# Designing a minibinder for an Ead/Ea22-like protein

A phenylalanine on a loop between two helices marks this site on the target, an Ead/Ea22-like family protein from Gammaproteobacteria. The binder has 85 residues. All structures and binding effects described here are computed, with none measured.

Target sequence: MKASKLIRDKGLQYAKEIVDSAPSNATEWNEGFEFQCGQSVEISKADREKYFVDISELKRLLESIDQINAFDGGIKEAKEILSRINKNGSKYATLFERPALEQAIRDHESIYGGGHV

Starting binder: NLLEKLKKAKFIEYDLDKDEINVYLKNPTEEEVKEIMEAVAELIEKEGLKPKRIIFHVKGSNIPDLKYTLKYNGKDYEVEIKVKQ

This is the structural model for those sequences.
Amino acid sequence: MKASKLIRDKGLQYAKEIVDSAPSNATEWNEGFEFQCGQSVEISKADREKYFVDISELKRLLESIDQINAFDGGIKEAKEILSRINKNGSKYATLFERPALEQAIRDHESIYGGGHV
Amino acid sequence: NLLEKLKKAKFIEYDLDKDEINVYLKNPTEEEVKEIMEAVAELIEKEGLKPKRIIFHVKGSNIPDLKYTLKYNGKDYEVEIKVKQ
Repeated sequence: MKASKLIRDKGLQYAKEIVDSAPSNATEWNEGFEFQCGQSVEISKADREKYFVDISELKRLLESIDQINAFDGGIKEAKEILSRINKNGSKYATLFERPALEQAIRDHESIYGGGHV
Repeated sequence: NLLEKLKKAKFIEYDLDKDEINVYLKNPTEEEVKEIMEAVAELIEKEGLKPKRIIFHVKGSNIPDLKYTLKYNGKDYEVEIKVKQ
């Protein structure tokens, strides 16, 4: 299962609870609140794709949403800032945050659908 | 290290149209704001920037709105903190 689908279907608080509950060595989670460590578990590729969520991907998506939500205007403001940076070539967004901002916008769209404001 | 301190901000940009550095924070402590503010001043010196002011956009904190002059390494920086829920 894609982490974006989990967040879309269950919401941010549910996804955050999964991450906050994860043991430090956990790599995957399923709806039974079972955590896997990515070792010696003989789970079929089909079952893994269907029932398990990658915790690292989930963490990354939550971080992306958190960045977008730091803007008062949310996703709309994030897109406006990126557009301004692209027109003006801001060095400091490129130095620290432009690739991260681009990815955060893509991640938000993967969860909530592109063009939604 | 400077980069680690700057990464505590959610986003940092230099708005070339307004000649302002914008720093975006979510739920910061007062200590985090001070630490990031000093790191931004150090970045300005290192990169040879001359912004008119530094604006901290703070969300989800009990820190008050402020305007003041930060003195760092013998230079003055105009700083504004804007807080929103």

At the start, the binder's Phe11 and Tyr24 rest against that phenylalanine, Phe71. Binder Lys10 and Lys26 form salt bridges with target Asp66, as do binder Glu13 and Asp15 with target Arg84. Each mutant is compared with its parent, the best design so far.

## Mutant 1

What's the likely effect of H57R? Likely a gain in binding, and this mutant becomes the parent. Neither histidine nor arginine at this third-strand position holds a lasting contact with the target, so the contacts leave the gain unexplained.

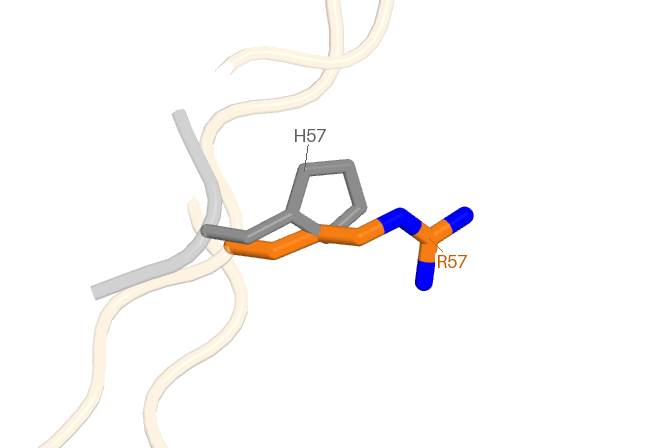
H57R, with the old side chain gray and the new one orange; target residues, blue in other close-ups, are too distant to appear. These views use one predicted model apiece and draw its polar contacts as dashes; the text counts only contacts that most of the models share.

## Mutant 2

Is L16K deleterious to binding of the target? No, it is predicted to be about neutral, and the parent stays. Leucine and lysine both lie against target Asn88 from this loop, suggesting that lysine's hydrocarbon stem can stand in for leucine.

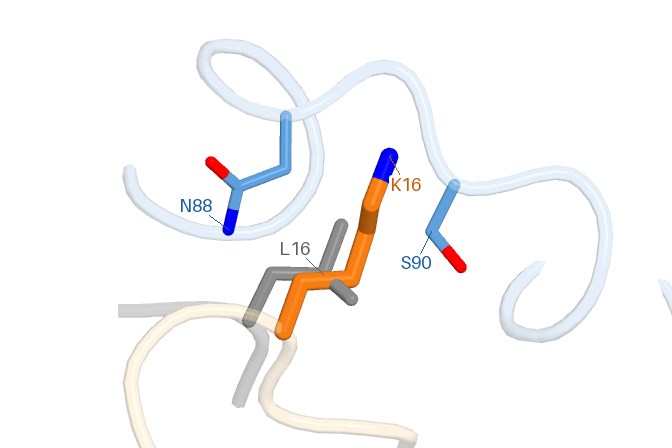
L16K beside target Asn88 and Ser90.

## Mutant 3

Does L6R+E13D+L16M+K59L make a better, worse or equivalent binder? A far worse one, by prediction, so it is dropped. The mutant cannot be placed reliably on the target. In the parent, binder Glu13 touches target Ile81 and pairs with Arg84, while binder Lys59 hydrogen-bonds to the backbone of target Asn69. Aspartate may be too short for that salt bridge, and leucine's side chain cannot donate a hydrogen bond, but neither effect is isolated.

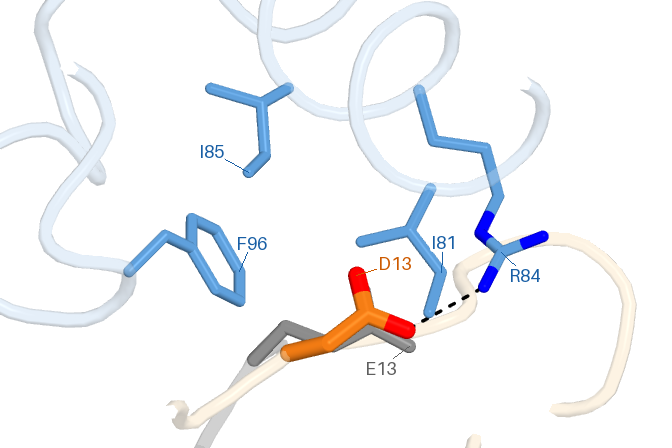
E13D with target Ile81, Arg84, Ile85 and Phe96.

## Mutant 4

For binding to the target, is N1S+E47Q+K84N an upgrade or a downgrade? A predicted downgrade, with an uncertain binding position, and the parent stands. Of the replaced residues, only Lys84 in the fifth strand steadily touches the target, at Asp72. Losing a positive charge beside that acid is a plausible cause.

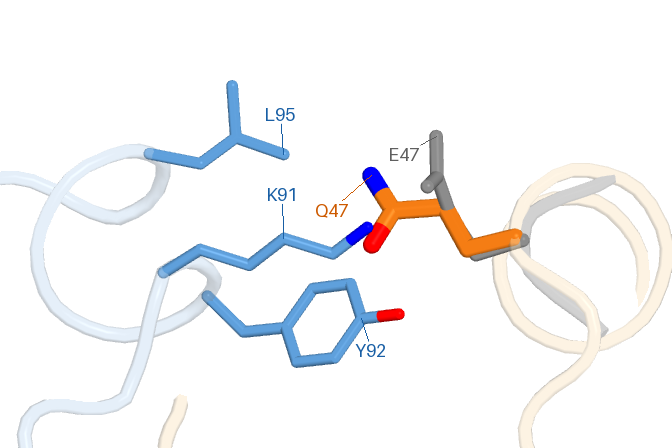
E47Q, overlaid on the parent's pose, near target Lys91, Tyr92 and Leu95.

## Mutant 5

What is F11A+E20I+E47R+K84S likely to do? It likely causes a large loss in binding, and is discarded. No dependable complex emerges. The parent's Phe11, on the first strand, nestles among target Phe71, Ile81, Ile85 and Leu101, a hydrophobic pocket that alanine would leave mostly empty. K84S also removes the lysine beside target Asp72, so the blame may be shared.

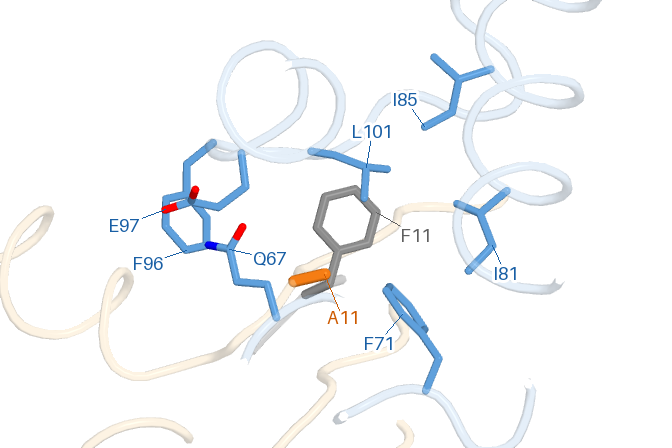
F11A among target Phe71, Ile81, Ile85 and Leu101.

## Mutant 6

Is K10L+F11L+E47D deleterious to binding? Yes, it is computed to be deleterious, and is not kept. The parent's Lys10, also on the first strand, pairs with target Asp66 and has a backbone hydrogen bond with Gln67. Leucine cannot keep the salt bridge, and at position 11 it may fill the pocket less fully than a ring. Both are inferences, as the mutant's placement is unresolved.

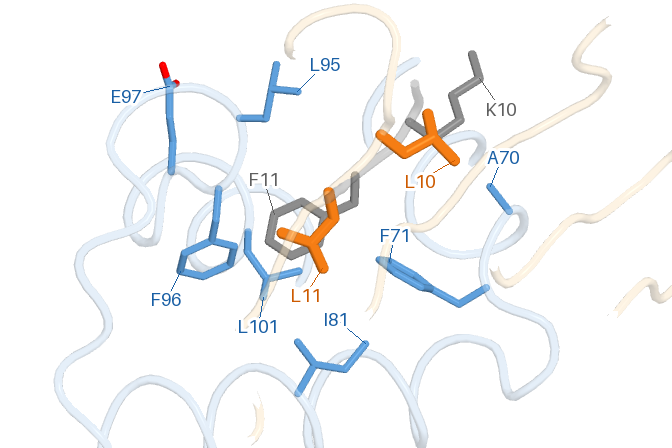
K10L and F11L near target Ala70, Phe71, Ile81 and Leu101.

## Mutant 7

Is N1S+L16K+N27D+L66S better, worse or equivalent? It is modelled as a better binder, and all four substitutions carry forward. Position 16 loses its contact with target Asn88, and the other three have no stable target contact before or after. Elsewhere, binder Lys10 gains packing against target Gln67 and binder Lys26 against Asn69, while binder Glu13 leaves target Ile81. The lysines' closer fit may help, but no single substitution can be credited.

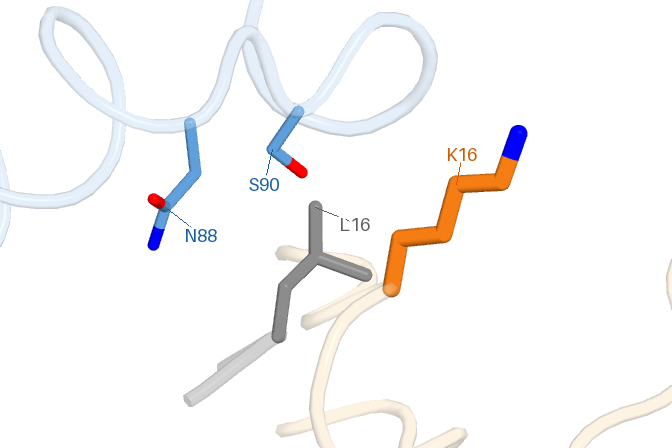
L16K with target Asn88 and Ser90.

## Mutant 8

Is K10P+F11L+E47D an upgrade or a downgrade? A steep downgrade in predicted binding, so the parent remains. No trustworthy pose is found. Proline removes Lys10's salt bridge to target Asp66 and, lacking a backbone NH, may distort the strand. Next door, leucine replaces the ring that meets target Phe71, Ile81 and Leu101.

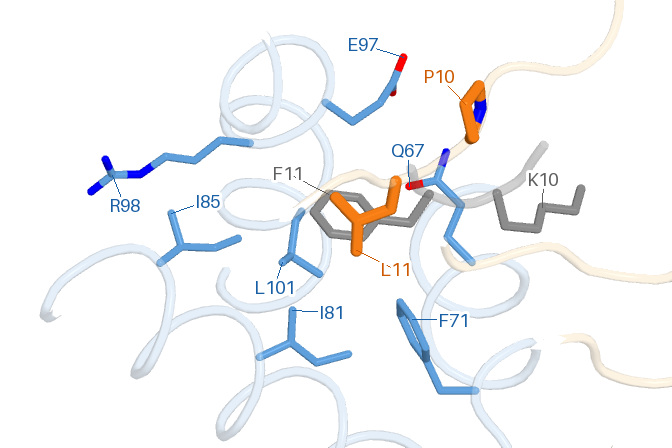
K10P and F11L near target Gln67, Phe71, Ile81 and Arg98.

## Mutant 9

What's the likely effect of L25M+P28A+A39G? Likely a gain in binding, giving a new parent. Second-strand position 25 only grazes target Ala70 with either side chain, and positions 28 and 39 stay off the interface. The binder shifts, however: its Ala9 gains a backbone hydrogen bond with target Arg98, and its Asp15 settles against target Arg84. These may outweigh bringing binder Lys10 near the like charge of Arg98.

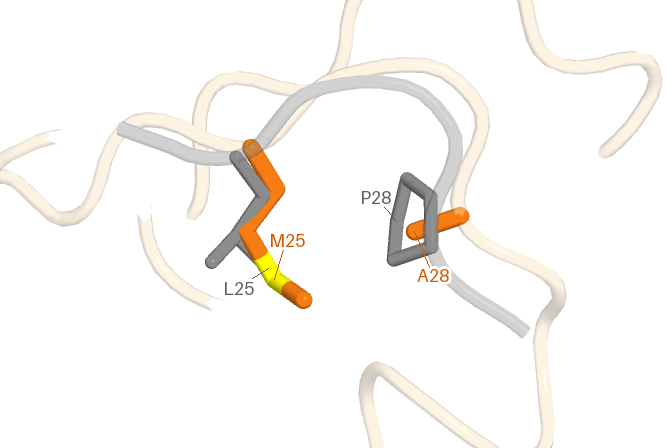
L25M and P28A, with no target residue near enough to show.

## Mutant 10

Does F11H+Y24Q+K84E harm binding? Yes, the predicted harm is severe, and the mutant is set aside without a credible pose. Polar side chains replace binder Phe11 and Tyr24, which both press on target Phe71, and an acid replaces the lysine beside target Asp72. Lost hydrophobic packing and charge repulsion could each contribute.

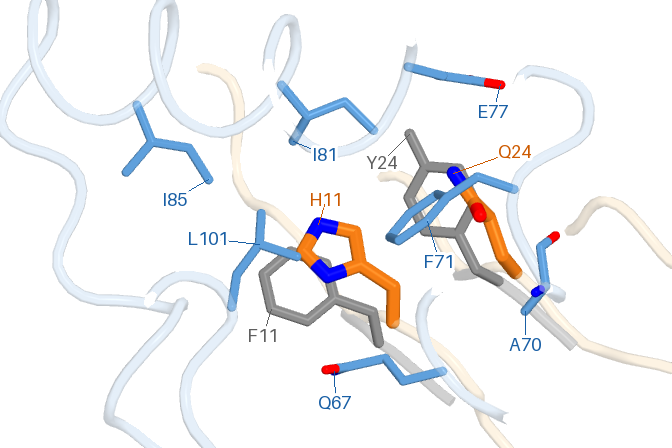
F11H and Y24Q, overlaid on the parent's pose, with target Phe71, Ile81, Ile85 and Leu101.

## Mutant 11

How does K10L+F11L+M25L rate as a binder? Far worse in the prediction, so the parent is retained. Its position on the target is unclear. Like mutant 6, it gives up both the salt bridge from binder Lys10 to target Asp66 and the ring in the pocket. It also undoes L25M, whose separate worth is unknown.

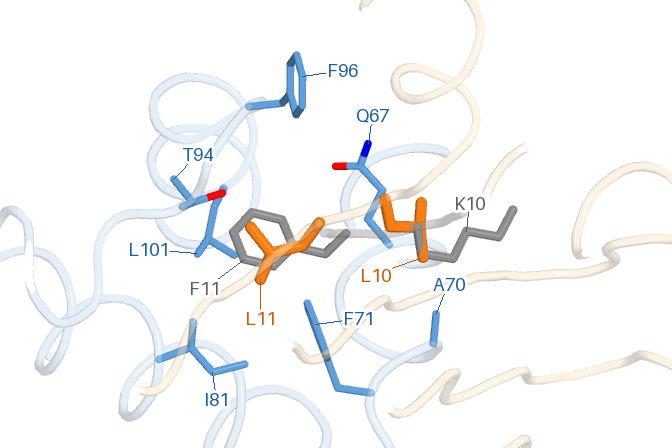
K10L and F11L with target Gln67, Ala70, Phe71 and Leu101.

## Mutant 12

Is L3K+K46Q+R57H a step up or down? A step down in computed binding, and it is not adopted. In the first helix, position 3 trades packing against target Phe96 for a salt bridge with Glu97, and binder Leu43 gains contact with target Leu95. Positions 46 and 57 remain off the interface. The new charge pair may not repay the lost packing, though reversing the favorable H57R could also explain the result.

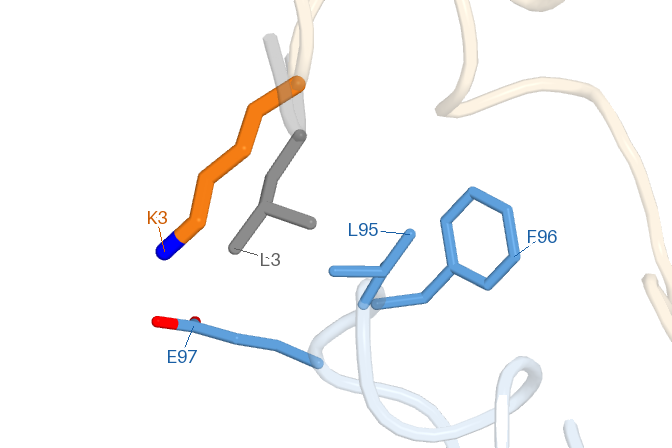
L3K beside target Leu95, Phe96 and Glu97.

## Mutant 13

What should we expect from K7F+F11L+K59L? Likely a large loss in binding, leaving the parent in place. The mutant has no well-defined pose. In the parent, Lys7 has a backbone hydrogen bond with target Arg98, and Lys59 bonds to the backbone of target Asn69 and Phe71. Hydrophobic replacements may disrupt these polar links, adding to the loss of binder Phe11's ring.

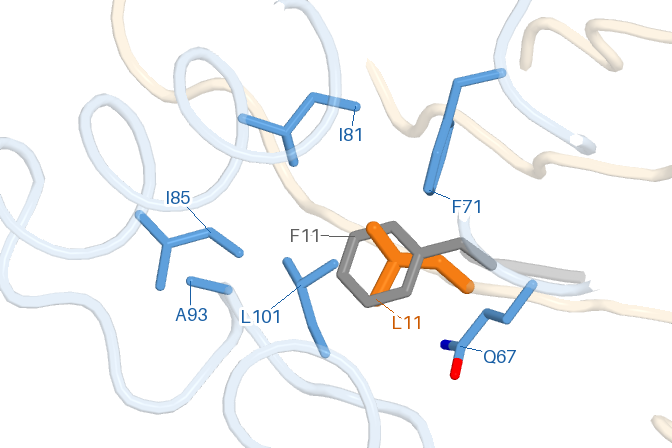
F11L among target Phe71, Ile81, Ile85 and Leu101.

## Mutant 14

Is F11Q deleterious to binding? Yes, strongly so by prediction, and it is rejected. This substitution alone leaves the binder without a reliable placement, which isolates the importance of Phe11. Glutamine's flexible, polar side chain is probably a poor match for target Phe71, Ile85 and Leu101, which surround the parent's flat, nonpolar ring.

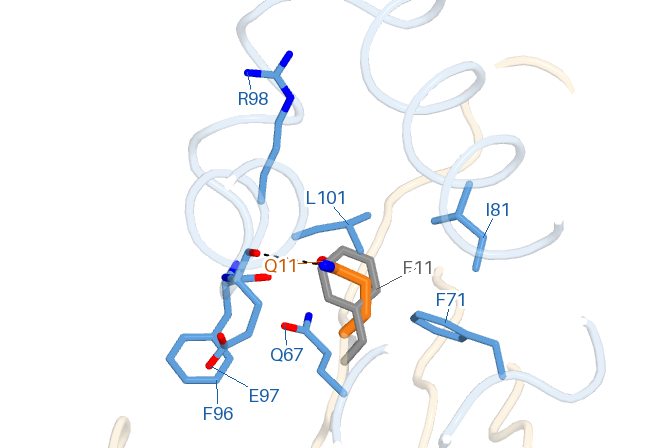
F11Q near target Gln67, Phe71, Ile81 and Leu101.

## Mutant 15

Is A9P+K10N+F11M+E47T a better, worse or equivalent binder? It is expected to be far worse, and goes no further. Its pose is undetermined, but the parent offers clues. Proline may disturb the backbone bond between binder Ala9 and target Arg98, asparagine has no charge to offer target Asp66, and methionine, though hydrophobic, lacks Phe11's shape.

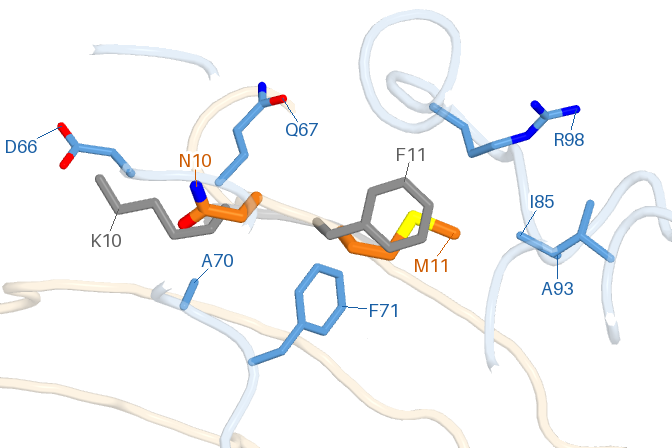
K10N and F11M with target Asp66, Phe71, Ile85 and Arg98.

## Mutant 16

Is D17S+K18E+I36V an upgrade or a downgrade? A large upgrade in predicted binding, and it becomes the parent. Loop position 17 exchanges a hydrogen bond to target Asn88 for a glancing contact with Lys91, while positions 18 and 36 hold no steady contact.

The binder moves, with its Lys10 gaining a backbone-to-backbone hydrogen bond with target Arg98, its Ala9 meeting target Phe96 and its Phe11 regaining target Ile81. In exchange, binder Leu3 and Asp15 lose their packing against target Phe96 and Arg84, and Ala9 loses its bond to Arg98. The new seating may explain the gain, though which substitution causes it is unknown.

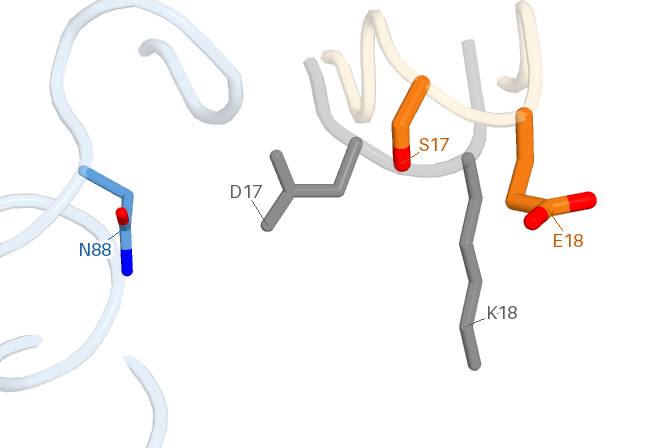
D17S and K18E near target Asn88.

## Mutant 17

What's the likely effect of Y24V? Likely a large loss in binding, so the parent is kept. Tyr24 reaches from the binder's second strand to lie against target Phe71, and with valine there no convincing complex forms. The short, branched side chain probably cannot reproduce that contact between rings.

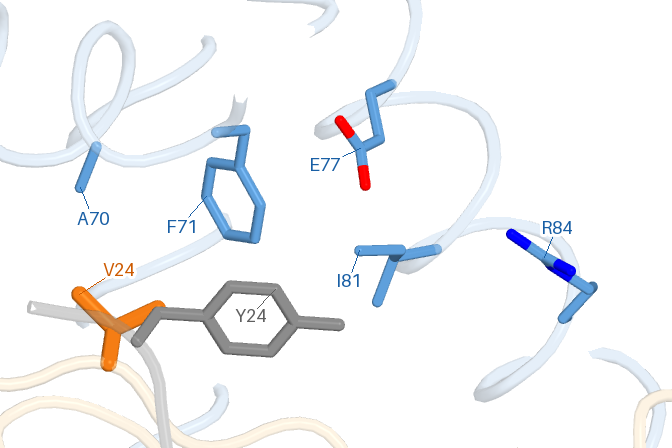
Y24V with target Ala70, Phe71, Glu77, Ile81 and Arg84.

## What this target wants

The best design overall is mutant 16, predicted to bind far better than the start, with a confidently modelled interface. It carries N1S+L16K+D17S+K18E+L25M+N27D+P28A+I36V+A39G+H57R+L66S.

Final binder: SLLEKLKKAKFIEYDKSEDEINVYMKDATEEEVKEVMEGVAELIEKEGLKPKRIIFRVKGSNIPDSKYTLKYNGKDYEVEIKVKQ

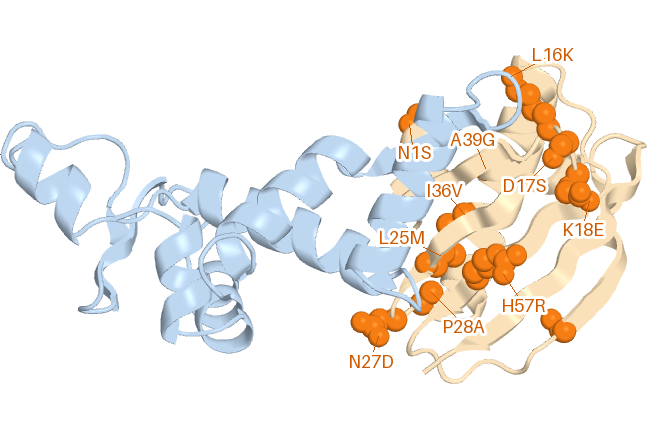
The final complex, with the target pale blue, the binder pale orange and side chains that differ from the start as orange spheres.

Above all, the predictions favor aromatic side chains at binder positions 11 and 24, each supported by a single substitution. Phe11 fills the pocket lined by target Phe71, Ile81, Ile85 and Leu101, and Tyr24 also covers Phe71.

Around them, the favored design pairs backbones with the target, binder Lys10, Ile12, Tyr14 and Lys16 running alongside the stretch from target Arg98 to Lys91. Hydrophobic binder residues, including Leu6, Ile12, Ile21 and Leu43, cover target Leu95 and Phe96. Charges match at the rim, where binder Lys10 and Lys26 meet target Asp66, binder Glu13 meets Arg84 and binder Lys84 meets Asp72, while binder Lys59 bonds to the target backbone. Support for these is less direct, coming from modelled contacts and combined substitutions.

The predictions argue against small or polar replacements for the two rings and, more tentatively, against removing the rim lysines or putting proline at positions 9 and 10. They favor keeping this core and varying peripheral positions, where all the computed gains arise.